# Single replacements in an antibody Fv modelled against fumarate hydratase

Target, fumarate hydratase from Enterobacterales (possibly one domain): MDTDDQRREQVDQEVGCAVRRLIEENKAIDRDHLVAMLQLIQRDEAGTPREAALAAAAQLVALGK

Starting Fv: VH: QVQLVQSGAEVKKPGSSVKVSCKASGGTFGFYLFGWVRQAPGQGLEWMGVIQPSYDLIDYPQRFQGRVTITADESTATAYMELRSLRSDDTAVYYCARGDIDFDTNKYSAYWGQGTLVTVSS VL: DIQMTQSPSSLSASVGDRVTITCRASDMVYRFLNWYQHKPGEAPKLLIYSADTLETGVPSRFSGSGSGTDFTLTINNLQPEDFATYYCQQDYDYPSSFGGGTKVEIK

Folding the sequences together gives this model.
């Protein structure tokens, strides 16, 4: 698995994590809620290995409309 | 560290097309976007569109929909922007930009090409 | 589409001054707000991303604040090299968009 595949997998996992968090919190699953959740998790994960993947996930969701 | 080199200046007639290239060199694999921005004389910066190559996601402003095509060739690390049906008010400097998220440092970097002057005159 | 309203359109200031530039989005952009510096004959230069994070190599006299719809760029201790036009850019709701620019002139 090359580096691009690994990065995509990390990003996709963070999107999935945010969706699961929205489900657990009984919140709607839509672009705005996903971005807000990803940014919240990203702030909690500042300085950790997950930070970049969370930032990339938020960017991806924002681009996807 | 990424360097973006754009194709050279072009002089075009109204009704024709232009295709500007933007080759990335240096740096590493990462999560990135290619964007295109232009500036007409005496005007501000104007967004023209974006491609996220890993997900093949492309977006254009409504005013350019149907006239612009943005593509990327990951094997050559090159992005392209084609603008069709040129008008005199398309005279501008066209910039490519690449936004990279660095998974090792958690930092965002923006790299810009040198700009390509496209002059549209009859 | 989200429109960015930037104020003022121009200003004059002296070396050493503190200047403040504001940017208002027509709808929520969260923290997806960048600030660029643009000098004639050069490509735009990213100063601040994610509303308040300084790009590597940017002097600490530049700072950003805000979230949601209202954002501010502050330049403390203005230097001669800060003569430029400054743009905010949202990259939340695509297509992305820039403010109209603020030209900063040194007296």
């Amino acid at each position: 698995m090359d580096t691009d595949d690994q990065r995509r997998e990390q990003v996709d996992q963070e999107v999935g994590c945010a969706v699961r968090r929205l489900i657990e919190e009984n919140k709607a699953i839509d672009r705005d809620h996903l971005v807000a959740m990803l940014q919240l998790i990203q702030r909690d994960e500042a300085g950790t290995p997950r930070e970049a993947a969370l930032a990339a996930a938020a960017q991806l969701v924002a681009l996807g409309k | 560290q990424v360097q973006l080199v754009q194709s050279g200046a072009e002089v075009k007639k109204p009704g024709s097309s232009v295709k500007v290239s933007c080759k990335a060199s240096g740096g590493t694999f990462g999560f990135y976007l290619f964007g295109w921005v232009r500036q007409a004389p005496g005007q501000g910066l104007e967004w023209m569109g974006v491609i996220q190559p890993s997900y093949d996601l492309i977006d254009y402003p409504q005013r350019f929909q149907g006239r612009v095509t943005i593509t990327a060739d990951e094997s050559t690390a090159t992005a392209y922007m084609e603008l069709r049906s040129l008008r005199s008010d398309d005279t501008a400097v066209y910039y490519c930009a690449r936004g990279d998220i660095d998974f090792d440092t958690n930092k965002y970097s923006a790299y810009w090409g040198q700009g390509t002057l496209v002059t549209v005159s009859s | 589409d989200i429109q960015m309203t930037q104020s003022p359109s121009s200003l004059s200031a002296s070396v050493g001054d503190r200047v403040t530039i504001t940017c208002r989005a027509s709808d929520m952009v969260y923290r997806f707000l960048n600030w660029y510096q643009h000098k004639p004959g050069e490509a735009p230069k990213l100063l601040i991303y994610s509303a308040d994070t300084l790009e590597t190599g940017v002097p600490s006299r530049f700072s950003g604040s805000g979230s949601g719809t209202d954002f501010t760029l502050t330049i403390n201790n203005l230097q001669p090299e800060d003569f430029a036009t400054y743009y905010c850019q949202q990259d939340y709701d695509y297509p992305s968009s820039f403010g109209g620019g603020t030209k900063v002139e040194i007296k």

The site is largely helical. Its nonpolar surface includes Val11, Val35 and an alanine-rich stretch from Ala52 to Leu63, bordered by charged residues such as Arg7, Asp12, Arg31, Glu51 and Lys65. The heavy chain covers the N-terminal helix and much of the alanine-rich stretch, while the light chain spans Arg31 to Arg43 and the C-terminal end.

H: and L: mark the antibody's heavy and light chains, each numbered sequentially, and unprefixed residues belong to the target. All structures and binding effects here are computed, not measured. Each mutant is built on and compared with the current lead, initially the starting Fv.

## 1. H:G30R

H:G30R is predicted to bind worse than the starting Fv. H:Gly30 in CDR-H1 only grazes Asp4, and arginine does the same, forming no salt bridge despite its opposite charge. The contacts do not explain the decline.

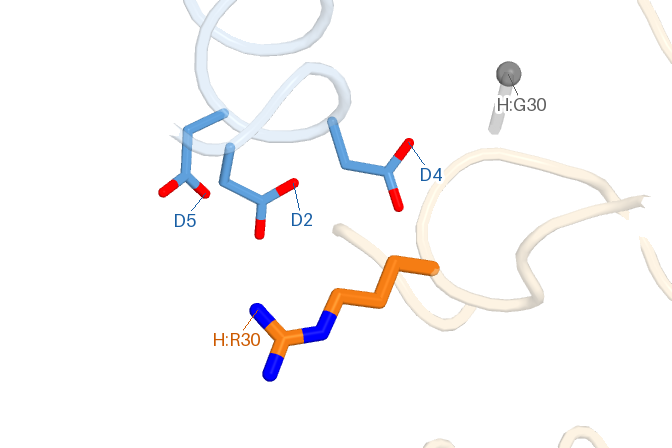
H:G30R near Asp2, Asp4 and Asp5, with the old binder overlaid on the new pose (old side chain gray, new orange, target residues blue). These views use one predicted model apiece and draw its polar contacts as dashes; the text counts only contacts that most of the models share.

## 2. H:I101S

With H:I101S, the modelled interface deteriorates sharply. H:Ile101 in CDR-H3 rests on Ala52, Ala55 and Ala56, whereas the serine mutant cannot be placed reliably on the target. Alanines leave a flat, nonpolar helix face, which a small polar side chain probably cannot cover.

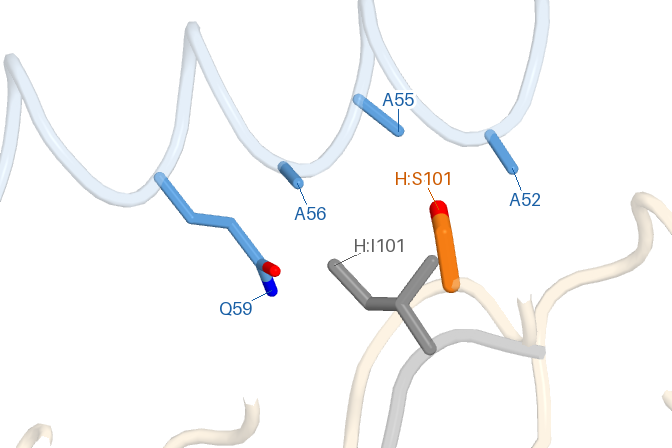
H:I101S with Ala52, Ala55, Ala56 and Gln59.

## 3. H:N106K

The predicted effect of H:N106K is negative. H:Asn106 in CDR-H3 hydrogen-bonds to Glu51 and to the backbone of Thr48 and Ala52. Lysine still lies against Glu51 and Ala52 but loses these bonds and gains no salt bridge. The short amide's geometry seems more useful here than a complementary charge.

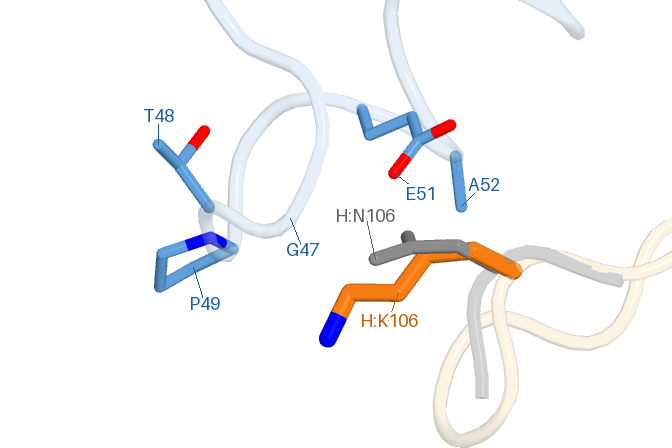
H:N106K beside the target segment from Gly47 to Ala52.

## 4. H:N106I

H:N106I scores far below the current lead, and no dependable binding mode emerges. Isoleucine is close to asparagine in size, but its branched hydrocarbon cannot replace the hydrogen bonds to Glu51 and the nearby backbone. As with lysine, losing those bonds is a likely cost.

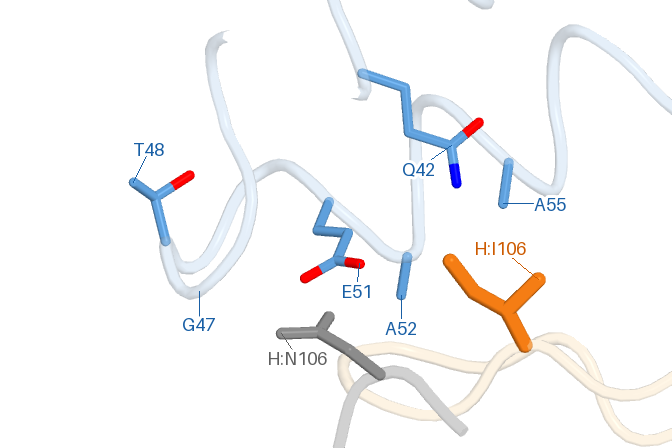
H:N106I overlaid on the earlier design's pose, near Thr48, Glu51 and Ala52.

## 5. H:F103Y

H:F103Y is predicted to bind much worse. H:Phe103 in CDR-H3 bridges two helices, touching Arg7 and Val11 on one and Ala52, Ala53 and Ala56 on the other. Tyrosine loses Val11 and Ala56, and H:Phe31 also gives up Val11 while gaining Gln59. The added hydroxyl apparently fits poorly in this mostly nonpolar groove.

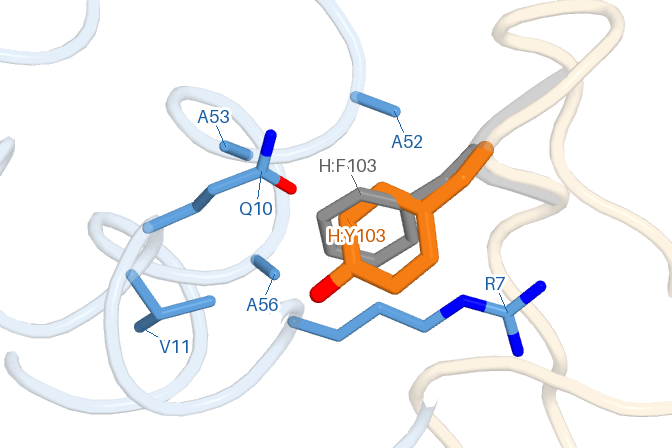
H:F103Y among Arg7, Gln10, Val11, Ala52, Ala53 and Ala56.

## 6. H:Y108Q

H:Y108Q leaves the modelled interface about as good as before and is not retained. H:Tyr108 in CDR-H3 makes only glancing contact with Gln59, and glutamine is similarly marginal near Ala55. This ring appears to contribute little.

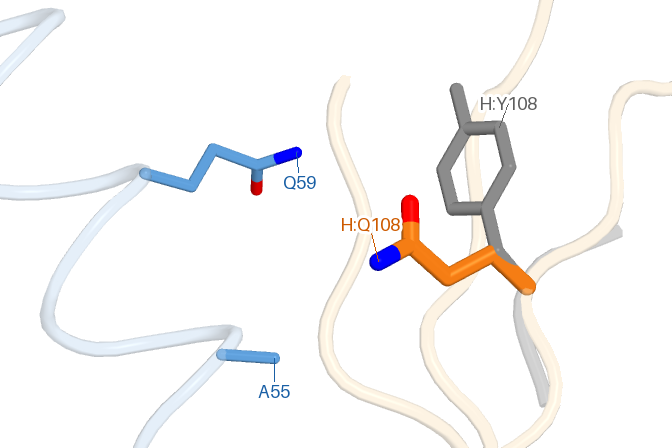
H:Y108Q with Ala55 and Gln59.

## 7. L:Y30A

With L:Y30A, the modelled interface improves, and this mutant becomes the current lead. L:Tyr30 in CDR-L1 merely brushes Asp32, Ala36 and Gln39. The alanine forms a backbone hydrogen bond with Gln39, and nearby L:Phe32 gains contact with Gln59. Removing a bulky, poorly engaged ring may let the loop settle more favorably.

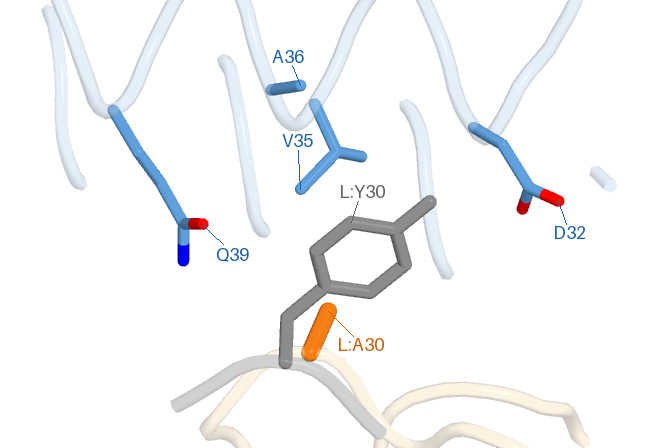
L:Y30A with Asp32, Val35, Ala36 and Gln39.

## 8. L:F32L

L:F32L scores below the new lead. L:Phe32 in CDR-L1 lies across Val35, Ala58, Gln59 and Ala62, while leucine only skims Gln39. L:Tyr92 also loses its contact with Ala62. Leucine is hydrophobic too, but it probably lacks the breadth to span these two helices.

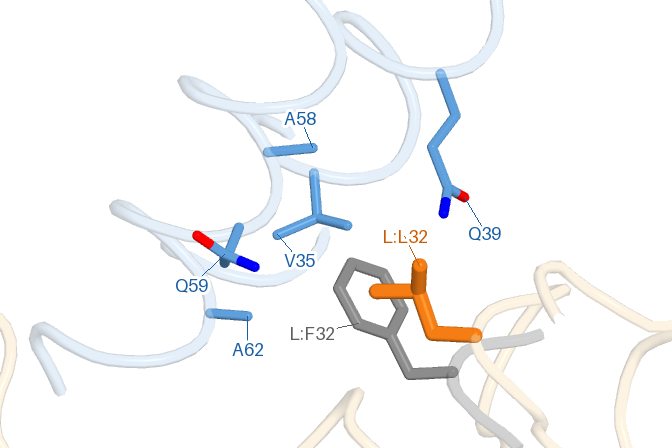
L:F32L with Val35, Gln39, Ala58, Gln59 and Ala62.

## 9. L:Y94D

The predicted effect of L:Y94D is strongly negative. L:Tyr94 in CDR-L3 covers Ala62 and Leu63 and makes a backbone hydrogen bond with Lys65. Aspartate keeps only the Leu63 contact and forms no salt bridge with Lys65. A short, charged group is probably a poor substitute for a ring on this nonpolar helix end.

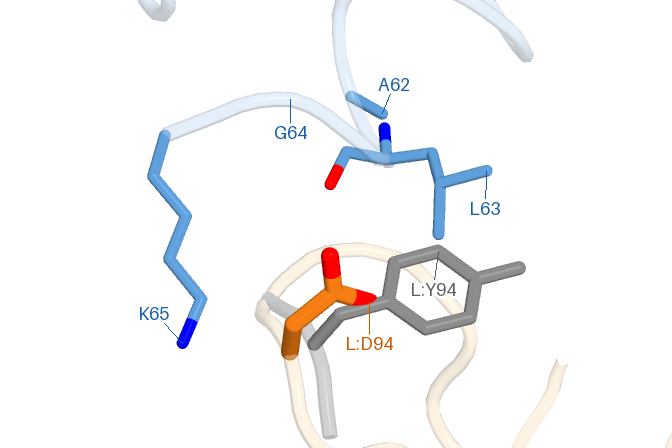
L:Y94D beside Ala62, Leu63, Gly64 and Lys65.

## 10. H:S54A

H:S54A scores about level with the current lead, which is kept. H:Ser54 in CDR-H2 has a backbone hydrogen bond with Arg8 in the starting model, but in the current lead it is only loosely in contact. Alanine behaves likewise, suggesting that the hydroxyl is dispensable.

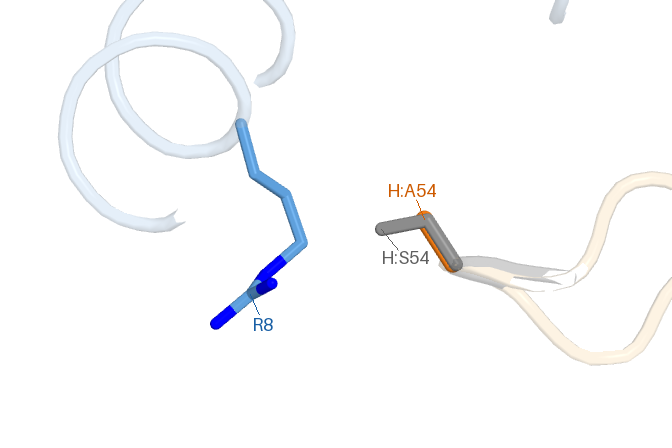
H:S54A next to Arg8.

## 11. H:D102Y

For H:D102Y, predicted binding is far worse. H:Asp102 hardly reaches Ala52, yet the tyrosine mutant has no trustworthy placement on the target. Direct contacts do not account for this. Because the residue lies between H:Ile101 and H:Phe103, it may help shape CDR-H3, or there may be no room for a ring.

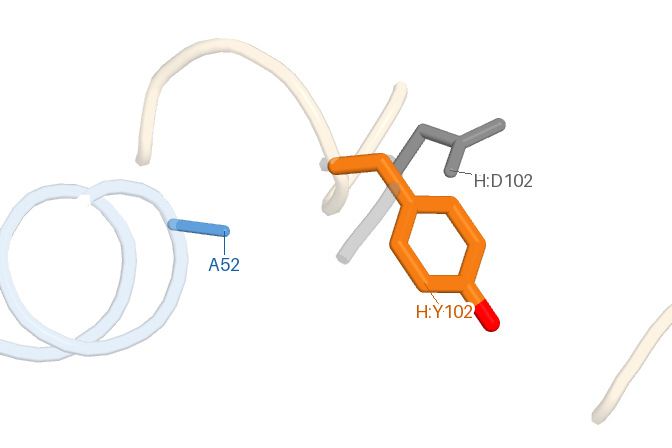
H:D102Y overlaid on the earlier design's pose, near Ala52.

## 12. H:G30K

The predicted effect of H:G30K is neutral, and glycine is kept. Lysine, like glycine and arginine, has only fleeting contact with Asp4. Positive charge alone therefore seems not to explain the earlier decline with arginine, although neither basic residue helps.

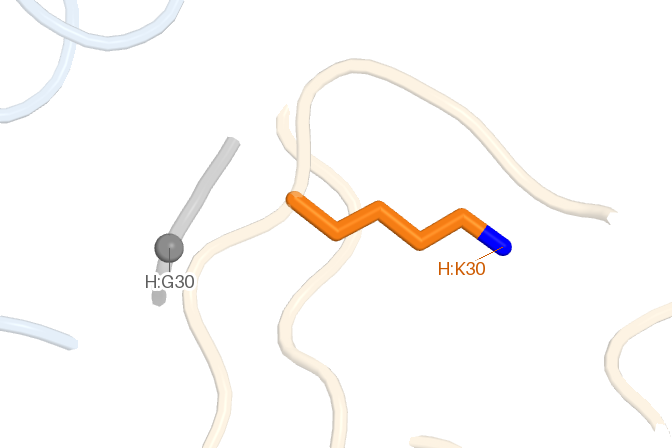
H:G30K with the old binder overlaid on the new pose and no target residue close enough to draw.

## 13. L:A30L

L:A30L is predicted to bind about as well as the current lead, so alanine stays. Leucine trades the backbone hydrogen bond with Gln39 for nonpolar contact with Val35, and L:Phe32 exchanges Gln59 for Gln39. The earlier gain thus seems to depend more on removing tyrosine than on a minimal side chain or that particular bond.

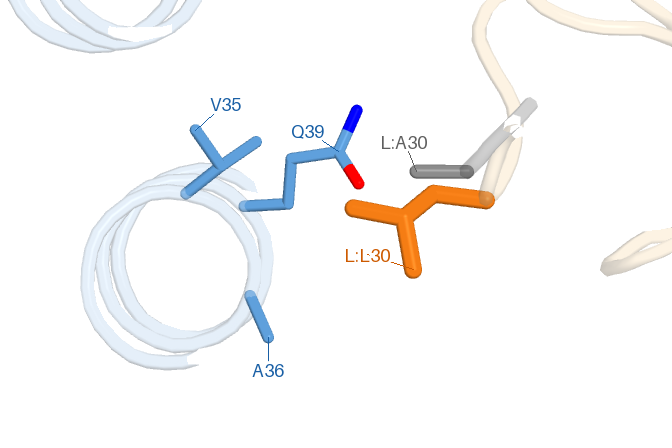
L:A30L with Val35, Ala36 and Gln39.

## 14. H:F29S

H:F29S scores above the current lead and takes its place, carrying L:Y30A forward. H:Phe29 in CDR-H1 presses against Asp4, whereas serine sits lightly near Asp4 and Arg7. No new bond accounts for the gain. A small polar residue may suit this charged surface better than a hydrophobic ring does.

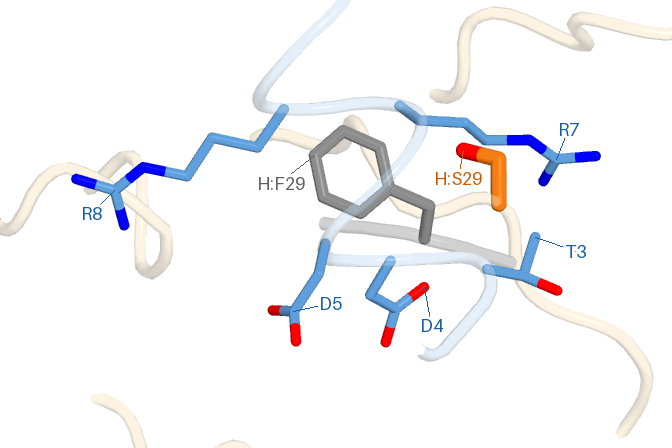
H:F29S with Thr3, Asp4, Asp5, Arg7 and Arg8.

## 15. L:E55Q

L:E55Q makes no appreciable difference to predicted binding and is set aside. Neither glutamate nor glutamine at this CDR-L2 position touches the target consistently, so removing the charge presumably has little bearing on the interface.

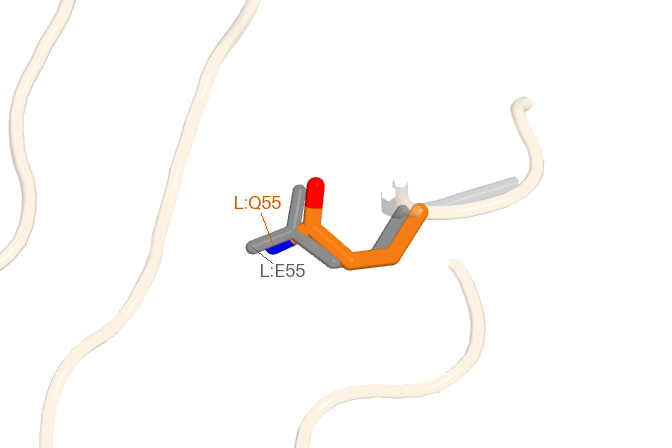
L:E55Q, with no target residue near enough to be shown.

## 16. H:I101F

With H:I101F, the modelled interface holds steady, and isoleucine is retained. Phenylalanine keeps Ala55 and Ala56 but exchanges Ala52 for Gln59. Elsewhere, H:Phe31 reaches Leu60, L:Tyr94 hydrogen-bonds to Gln59, L:Asp91 makes a backbone hydrogen bond with Gln59, and L:Phe32 loses Ala62. The extra contacts bring no net gain. Taken with serine, this suggests that the position needs nonpolar bulk but accepts different shapes.

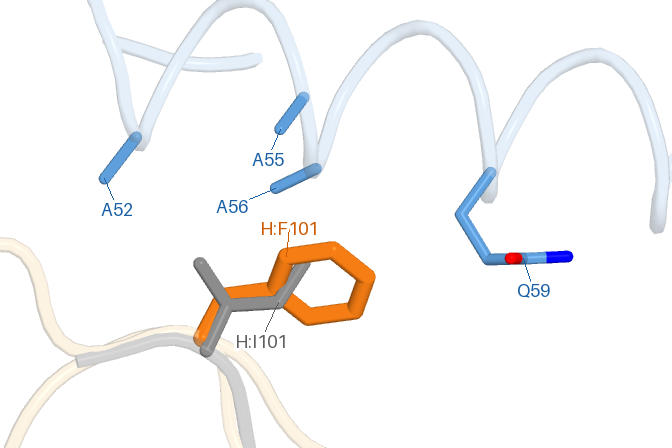
H:I101F with Ala52, Ala55, Ala56 and Gln59.

## 17. L:Y94M

L:Y94M scores far below the current lead. Methionine preserves the backbone hydrogen bond with Lys65 but loses tyrosine's contacts with Ala62 and Leu63, and L:Ala30 loses its bond with Gln39. New contacts of H:Leu33 with Leu63, L:Phe32 with Gln39 and L:Tyr92 with Arg31 do not compensate. The aspartate and methionine results together suggest that the ring's coverage matters.

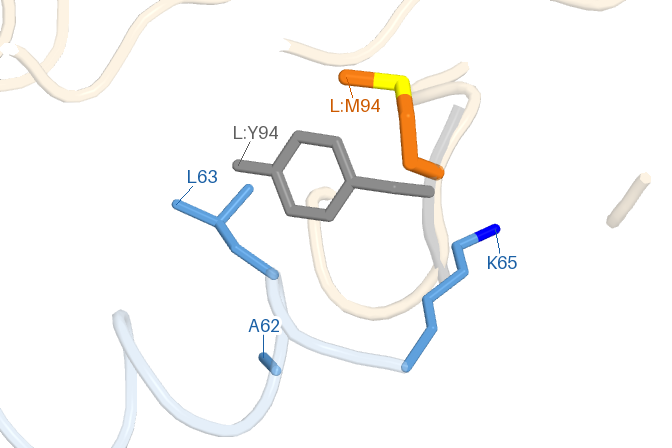
L:Y94M beside Ala62, Leu63 and Lys65.

## Final design and what the target favors

The best design is H:F29S/L:Y30A, which has a confidently modelled interface and is predicted to bind far better than the starting Fv.

Final Fv: VH: QVQLVQSGAEVKKPGSSVKVSCKASGGTSGFYLFGWVRQAPGQGLEWMGVIQPSYDLIDYPQRFQGRVTITADESTATAYMELRSLRSDDTAVYYCARGDIDFDTNKYSAYWGQGTLVTVSS VL: DIQMTQSPSSLSASVGDRVTITCRASDMVARFLNWYQHKPGEAPKLLIYSADTLETGVPSRFSGSGSGTDFTLTINNLQPEDFATYYCQQDYDYPSSFGGGTKVEIK

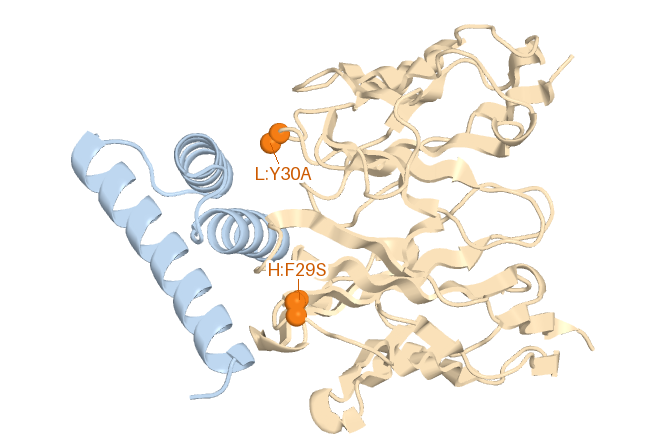
The final complex, with the target pale blue, the binder pale orange and the side chains that differ from the start as orange spheres.

The predictions favor broad nonpolar side chains over the alanine-rich helix and its neighbors. These are isoleucine or phenylalanine at H:101 over Ala55 and Ala56, phenylalanine at H:103 between Val11 and Ala56, phenylalanine at L:32 between Val35 and Ala62, and tyrosine at L:94 over Ala62 and Leu63. They also favor asparagine at H:106, where its amide bonds with Glu51 and the adjoining backbone.

Other modelled contacts persist but were not tested by replacement. H:Phe31 covers Val11 and Ala56, H:Leu57 meets Leu63, H:Tyr55 and L:Tyr92 hydrogen-bond to Asp12 and Asp32 respectively, and H:Asp59 and L:Asp93 pair with Lys65 and Arg31.

At the rim, the predictions prefer serine at H:29 and alanine or leucine at L:30 to the original aromatic rings, while the replacements tried at H:54, H:108 and L:55 are tolerated. They argue against shrinking the central nonpolar side chains, adding a hydroxyl to H:Phe103, putting a ring in place of H:Asp102, or introducing a charge simply because an opposite one lies nearby.